Substitutions in an antibody Fv directed at an Amycolatopsis ANTAR domain-containing protein

Target sequence: MSETTLSPAASSGSPDPTDDVVAMRDRLRFYRSRAEQLQYALDHRLPIEQAKGILAERYQIDIDAAFELLRSFCRNNNMKIHDVARTLVVQPSEGDRRISC

Starting Fv (VH and VL, each numbered sequentially): VH: EVQLVESGGNLVQPGGSLRLSCEVSGFTVSDYYMSWVRQAPGQGLEWLSIIYKRGSTDYAESVKDRFTISRPDSKNTLYLQMNSLRAEDTGTYFCARDSEDYYGIMDVWGQGTTVTVSS VL: DIQMTQSPSSLSASVGDRVTITCQASQDISNDLNWYQQKPGKAPKLLIYGAKFLQTGVSSKFSGSGSGTHFTLTISSLQPEDIATYYCQQDDGGPTSFGGGTKVEIK

Computed backbone of the complex, before any changes:
Amino acid sequence: MSETTLSPAASSGSPDPTDDVVAMRDRLRFYRSRAEQLQYALDHRLPIEQAKGILAERYQIDIDAAFELLRSFCRNNNMKIHDVARTLVVQPSEGDRRISC
Amino acid sequence: EVQLVESGGNLVQPGGSLRLSCEVSGFTVSDYYMSWVRQAPGQGLEWLSIIYKRGSTDYAESVKDRFTISRPDSKNTLYLQMNSLRAEDTGTYFCARDSEDYYGIMDVWGQGTTVTVSS
Amino acid sequence: DIQMTQSPSSLSASVGDRVTITCQASQDISNDLNWYQQKPGKAPKLLIYGAKFLQTGVSSKFSGSGSGTHFTLTISSLQPEDIATYYCQQDDGGPTSFGGGTKVEIK
């Protein structure tokens, strides 16, 4: 696995171990913040992407049309898009009570 | 490099019509969700309308049936057709680009064009 | 519709002061809260998205926090270039809506 290339070395003239530690802490804070941003994007996309798939199959429309349907429905009905998406994922349209035969 | 430039704001009488334009550079307008937002003088921001990537549209209740957002495929330009204008439609009108990655975040704005509706 | 209430509606502070602006949603919007800066006569500019994430190119003197219904924007050290009106915005349910704004001035 390849390591991601870090930023170019600092151009500080005189070597100071404290400056190296500060630079490393700044890079760690940067990458932590970046990871949190990516996690936020993923968490906010997953339920919606799953709901898009369900709607696309249910209505025989493509994925982009399914998203536009979902967002327009939420905007017109004052509903939270993530809550509606999660409800679609948890409560499929077919009967979930399967009678064990 | 990414830029939105609104135009077409003018003085108009109540009941009149006006078409605003938003010229887009640095990206293809149909690759993003695009919105219009207005600001009455000395007041806050009010979302008006959105056009989705595939061309469907939504409107705020305050402008529904009077305003039409559009995006002709042959131009990299967003439009807002405003009909039956009222005094409360006076304000500065901005076009804004919705972020591709985060849904519902307006990451690029134009400088606005001013509409005055006055007898 | 989700109502967004900002406070204070205006404030004056000295250069170097730490400034805090609050935004309250009428119902739970999770962390789908964005902050915009609008300088006088200019377009809004995105500062913070997802309640706490700094937009690319925005100074780290801005920070956001909160979830659910209560959110804050903090300016760690106010400078003359920060004179602006700041708006919160939700896009978690129904039509997107903005707070009424907080006008920030220098004493």

All structures were generated by a model, and effects on binding were predicted by scoring those interfaces, not measured.

The first design carried VL G50T, at a CDR-L2 glycine that only grazed target Y40. The substitution was predicted to be deleterious and was dropped. No reliable pose emerged, so it is only an inference that a branched side chain lacked room beside Y40.

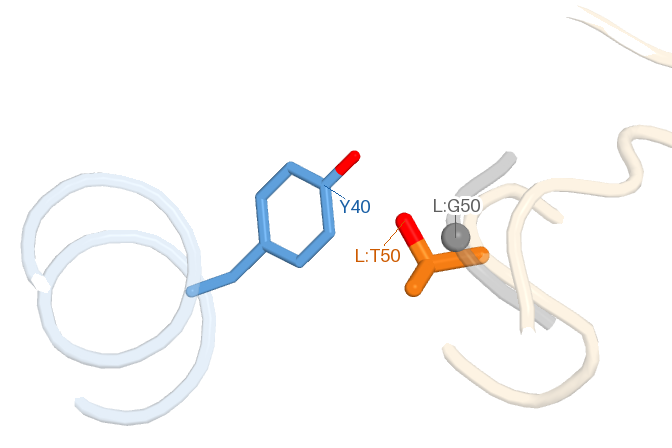
VL G50T near target Y40, with the old residue in gray, the new in orange and the target in blue. The close-ups each come from a single predicted structure, whose polar contacts are dashed; the text goes by what most predictions agree on, which may be fewer bonds.

VH G104W replaced a CDR-H3 glycine with no consistent target contact. This design was inferior to the start by the score and could not be placed with confidence. The loop may have needed glycine's small size or backbone freedom.

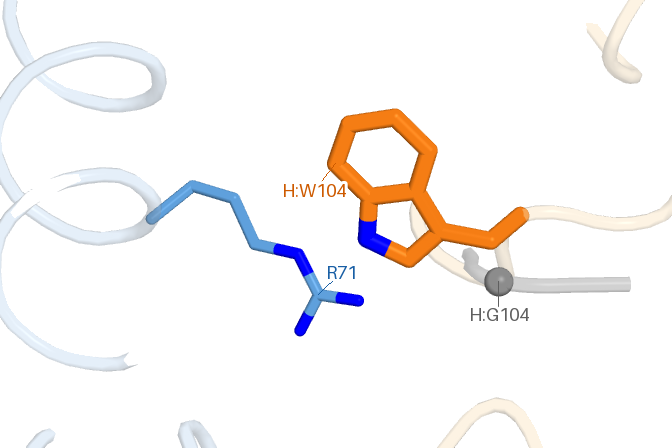
VH G104W, shown with target R71.

VL G94P altered a CDR-L3 glycine that brushed target M79. It was predicted to be neutral and was not kept. The proline packed against target R71, C74 and R75, and hydrogen bonds appeared elsewhere, including one from VL D92 to target H82. These contacts did not explain the absence of a gain.

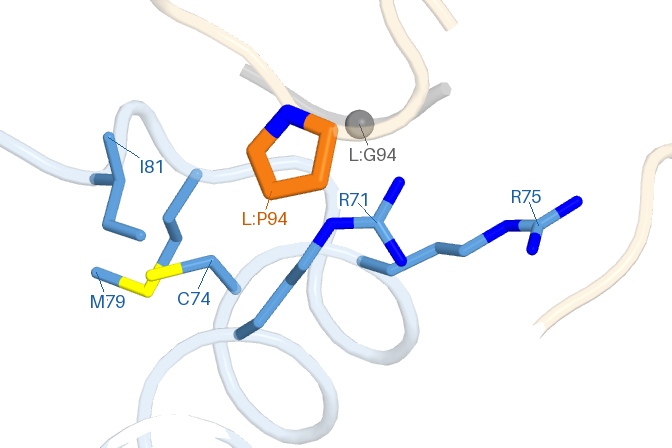
VL G94P with target R71, C74, R75, M79 and I81, the old binder superposed on the new pose.

VH K53R/G55N/D58K changed three CDR-H2 residues. K53 had no stable contact, while G55 and D58 lightly touched target E68 and R75, respectively. The combination was expected to hurt and was discarded. It gave no dependable pose; a lysine near R75 could have been repelled, but no single substitution could be blamed.

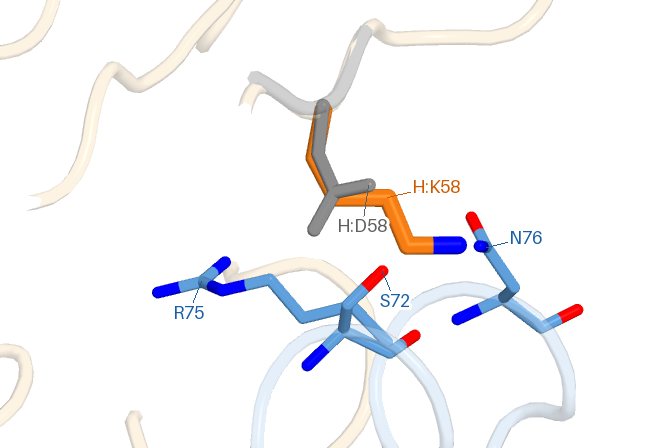
VH D58K with target S72, R75 and N76, the variant superposed on the earlier pose.

In VL I29L/F53Q/P95A, the original I29 had skimmed target K80, F53 had packed on target E36, Q37 and Y40, and P95 on target R75. The predicted effect was neutral, leaving the start as the best design so far. VL L29 remained marginal, Q53 packed only on target Y40, and A95 just reached target R71 and R75. The lost packing was apparently dispensable or offset.

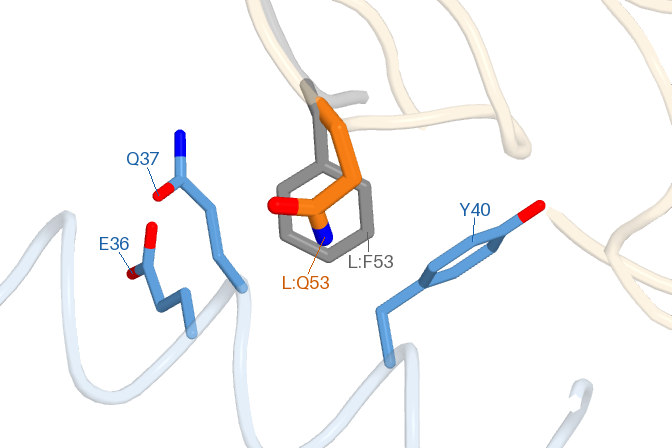
VL F53Q beside target E36, Q37 and Y40.

The next design joined VH K53R/D98E with VL D92A. Neither VH residue had steadily contacted the target, whereas VL D92 packed on target K80 and shared a backbone hydrogen bond with target I81. Predicted to be beneficial, this became the best design so far. VH R53 formed a salt bridge with target D64, and VH E98 another with target R71; VL A92 kept only the backbone bond. VH W47 and D58 also gained contacts with target R75 and N76, respectively. Longer side chains plausibly brought complementary charges within reach, although the three contributions were not separable here.

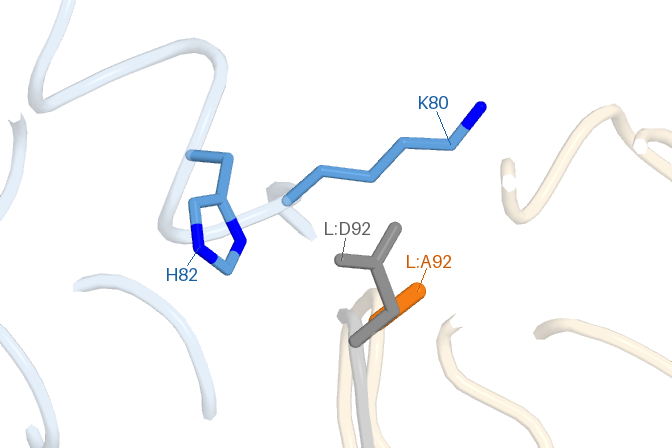
VL D92A near target K80 and H82.

VH R54K/D101L/Y103H followed. R54 had formed a salt bridge with target D62 and contacted D64, A65 and E68, and VH D101 had grazed target R45. VH Y103 had packed on target R45, I48 and F67 and hydrogen-bonded to E49 and K52. The design was about level by the score and was not adopted. VH K54 preserved the salt bridge, L101 stayed peripheral, and H103 packed on target F67 and R71 without the tyrosine's hydrogen bonds. New interactions, including a salt bridge from VH D58 to target R75, may have compensated.

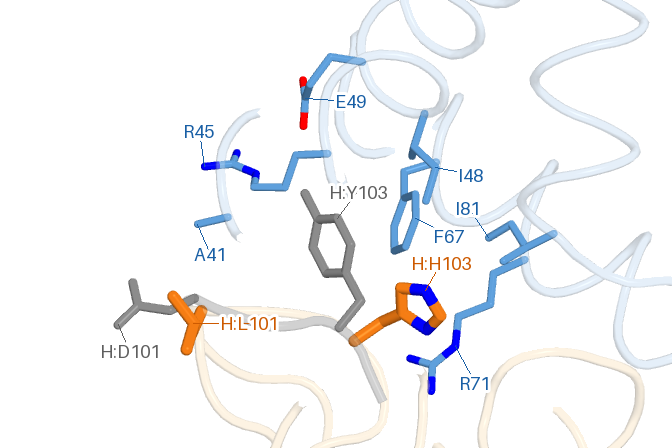
VH Y103H and D101L with target A41, R45, I48, E49, F67, R71 and I81.

VH Y33D removed a CDR-H1 ring that packed on target F67. The change was expected to hurt and was rejected. No trustworthy pose was found, but an aspartate would probably cover the phenylalanine poorly and put negative charge near target E68.

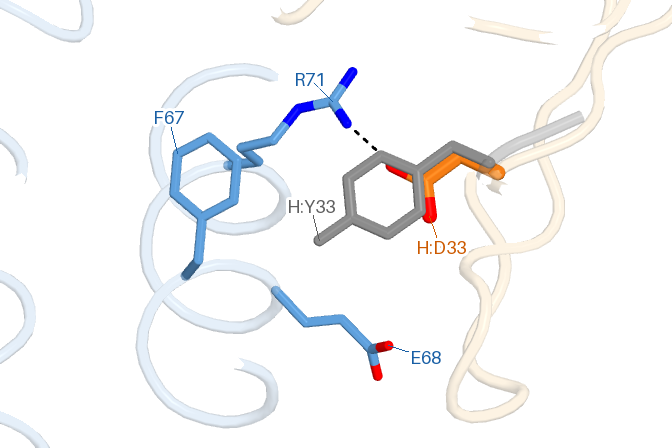
VH Y33D with target F67, E68 and R71.

VL G94P was then tested in the background of VH K53R/D98E and VL D92A, where the glycine shared a backbone hydrogen bond with target M79. It was predicted to be strongly beneficial and was carried forward. The proline packed on target R71, C74, R75 and now I81. VH Y52 reached target F67, and VH R54 and D58 formed salt bridges with target E68 and R75, respectively, while a few other VH contacts were lost. The ring likely supplied nonpolar surface and stiffened the loop, but its value evidently depended on the earlier substitutions.

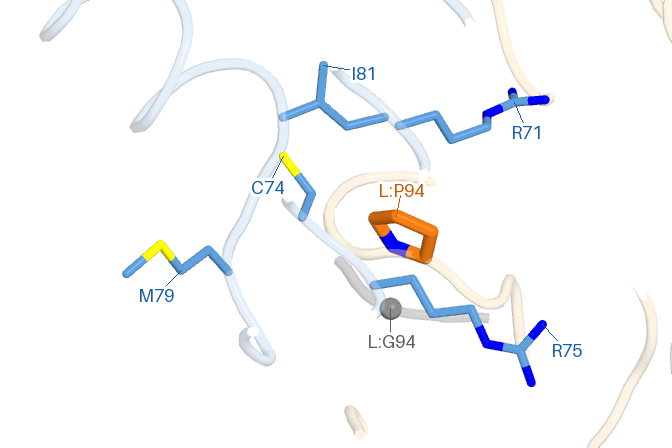
VL G94P with target R71, C74, R75, M79 and I81, the old binder overlaid on the new pose.

VL A92D restored the original aspartate where alanine made only the backbone bond to target I81. The result was far inferior by the score, so alanine stayed. Yet the aspartate kept that bond, packed on target K80 and hydrogen-bonded to target H82. The contacts did not account for the loss, which may reflect the cost of partly burying a carboxylate. This reversal isolated the value of alanine, at least alongside VL P94.

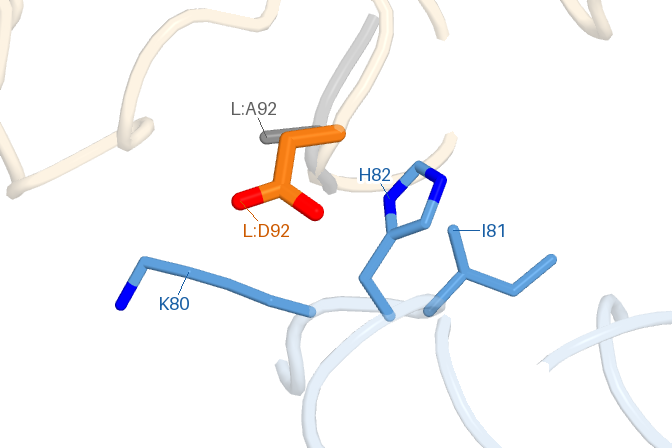
VL A92D beside target K80, I81 and H82.

VH R54Y replaced an arginine that formed salt bridges with target D62 and E68 and packed on D64, A65 and E68. It was predicted to be deleterious and was set aside. The tyrosine merely packed on target D62 and D64. Together with the earlier tolerance of lysine, this suggested that the acidic patch favored a positive charge.

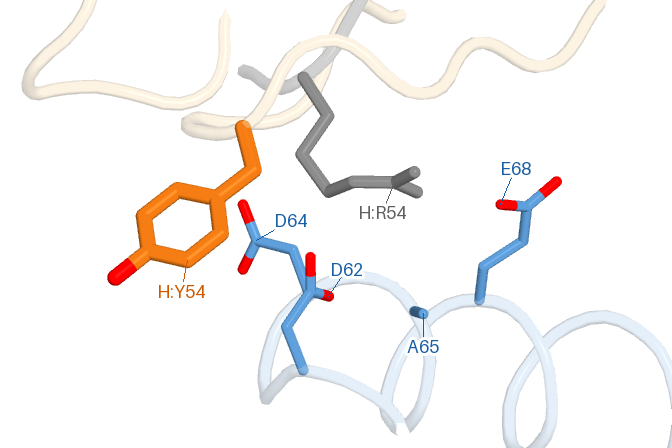
VH R54Y among target D62, D64, A65 and E68.

VL K52T exchanged a CDR-L2 lysine that formed a salt bridge with target E36. It was expected neither to help nor to hurt, and the lysine was retained. The threonine made no lasting contact, so the ion pair, perhaps exposed to solvent, seemed to contribute little.

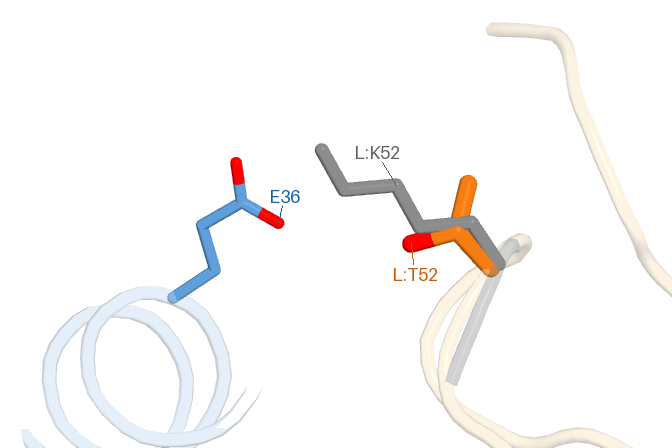
VL K52T near target E36.

VH R53P substituted the arginine paired with target D64. The design was expected to hurt binding severely and was abandoned. The proline scarcely reached D64, and neighboring VH R54 lost its salt bridge with target E68. Loss of charge and distortion of CDR-H2 could both have contributed.

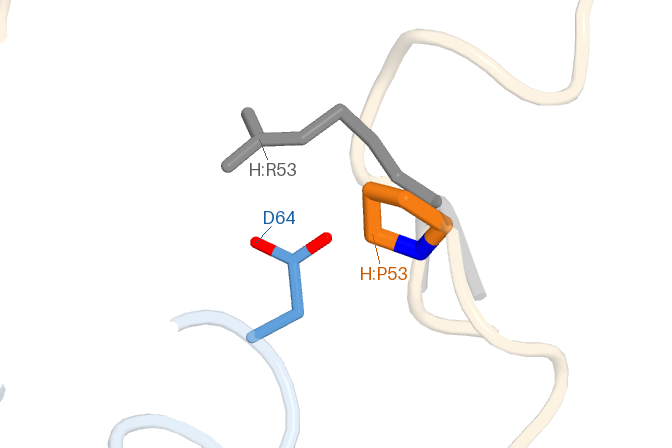
VH R53P beside target D64.

VL G93Y introduced an aromatic side chain where glycine had only brushed target M79 and K80. Superior by the score, it became the best design so far. The tyrosine packed along target N78, M79 and K80. That lysine lost a hydrogen bond to VL Q27 but gained a salt bridge with VL D28 and hydrogen bonds with VL D28 and S30. The ring probably covered unused surface on this target loop and helped position K80.

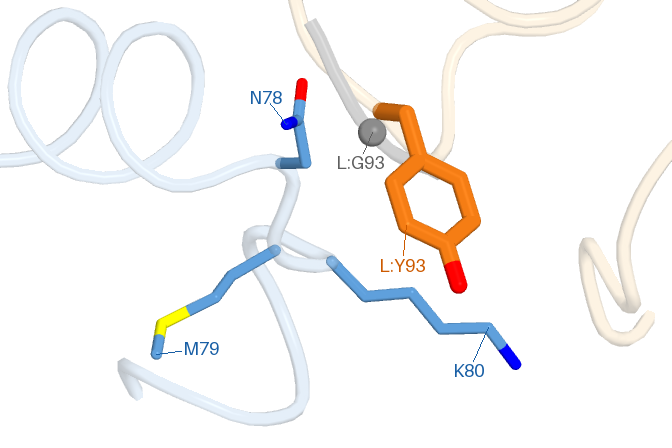
VL G93Y with target N78, M79 and K80.

VL P95G removed a proline that packed on target R75. This was predicted to be deleterious and was not retained. The glycine hardly touched R75. Farther away, VH Y103 lost contacts with target I48, E49 and K52, and VH R53 approached the like-charged target K52, although VH D58 and D101 gained contacts. As alanine had been tolerated in an earlier combination, glycine's flexibility may have loosened CDR-L3 and shifted the pose.

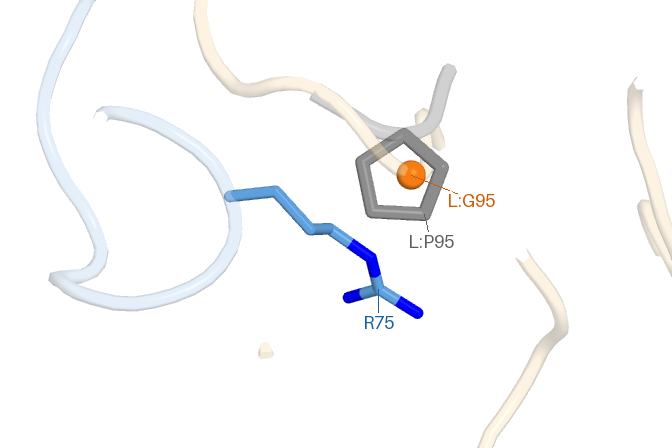
VL P95G near target R75.

The best design overall carried VH K53R/D98E and VL D92A/G93Y/G94P. It was far superior to the start by the score, with a confidently modelled interface.

Final sequence: VH: EVQLVESGGNLVQPGGSLRLSCEVSGFTVSDYYMSWVRQAPGQGLEWLSIIYRRGSTDYAESVKDRFTISRPDSKNTLYLQMNSLRAEDTGTYFCARESEDYYGIMDVWGQGTTVTVSS VL: DIQMTQSPSSLSASVGDRVTITCQASQDISNDLNWYQQKPGKAPKLLIYGAKFLQTGVSSKFSGSGSGTHFTLTISSLQPEDIATYYCQQDAYPPTSFGGGTKVEIK

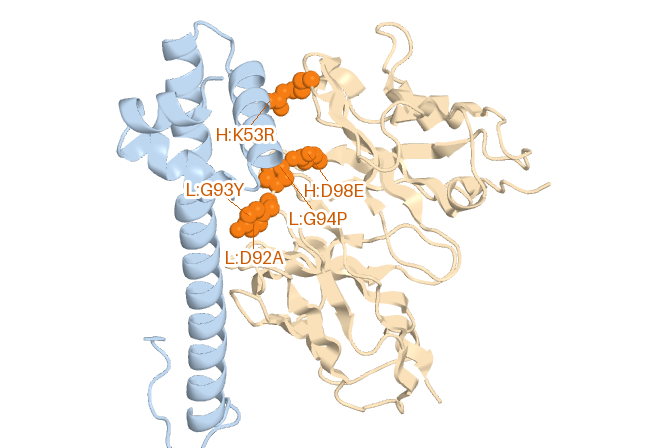
The final complex, with the target in pale blue, the binder in pale orange and side chains differing from the start as orange spheres.

The predictions favored a CDR-L3 fitted to target R71–I81, with a small uncharged residue at VL 92, tyrosine at 93 and prolines at 94 and 95. They also favored complementary charges: VH R53 and a basic residue at VH 54 facing target D62, D64 and E68, and acidic VH E98 and D58 facing target R71 and R75, although the latter two were never varied alone. Aromatic residues carried much of the remaining interface, with VH Y33, Y52 and Y103 around target F67, and VH Y102 with VL Y49 and F53 around target Y40. The salt bridge at VL 52 appeared optional, and VL F53 and VH Y103 were replaceable within combinations. The predictions argued against aspartate at VL 92 or VH 33, proline at VH 53, tyrosine at VH 54, glycine at VL 95, and enlarging VL G50 to threonine or VH G104 to tryptophan.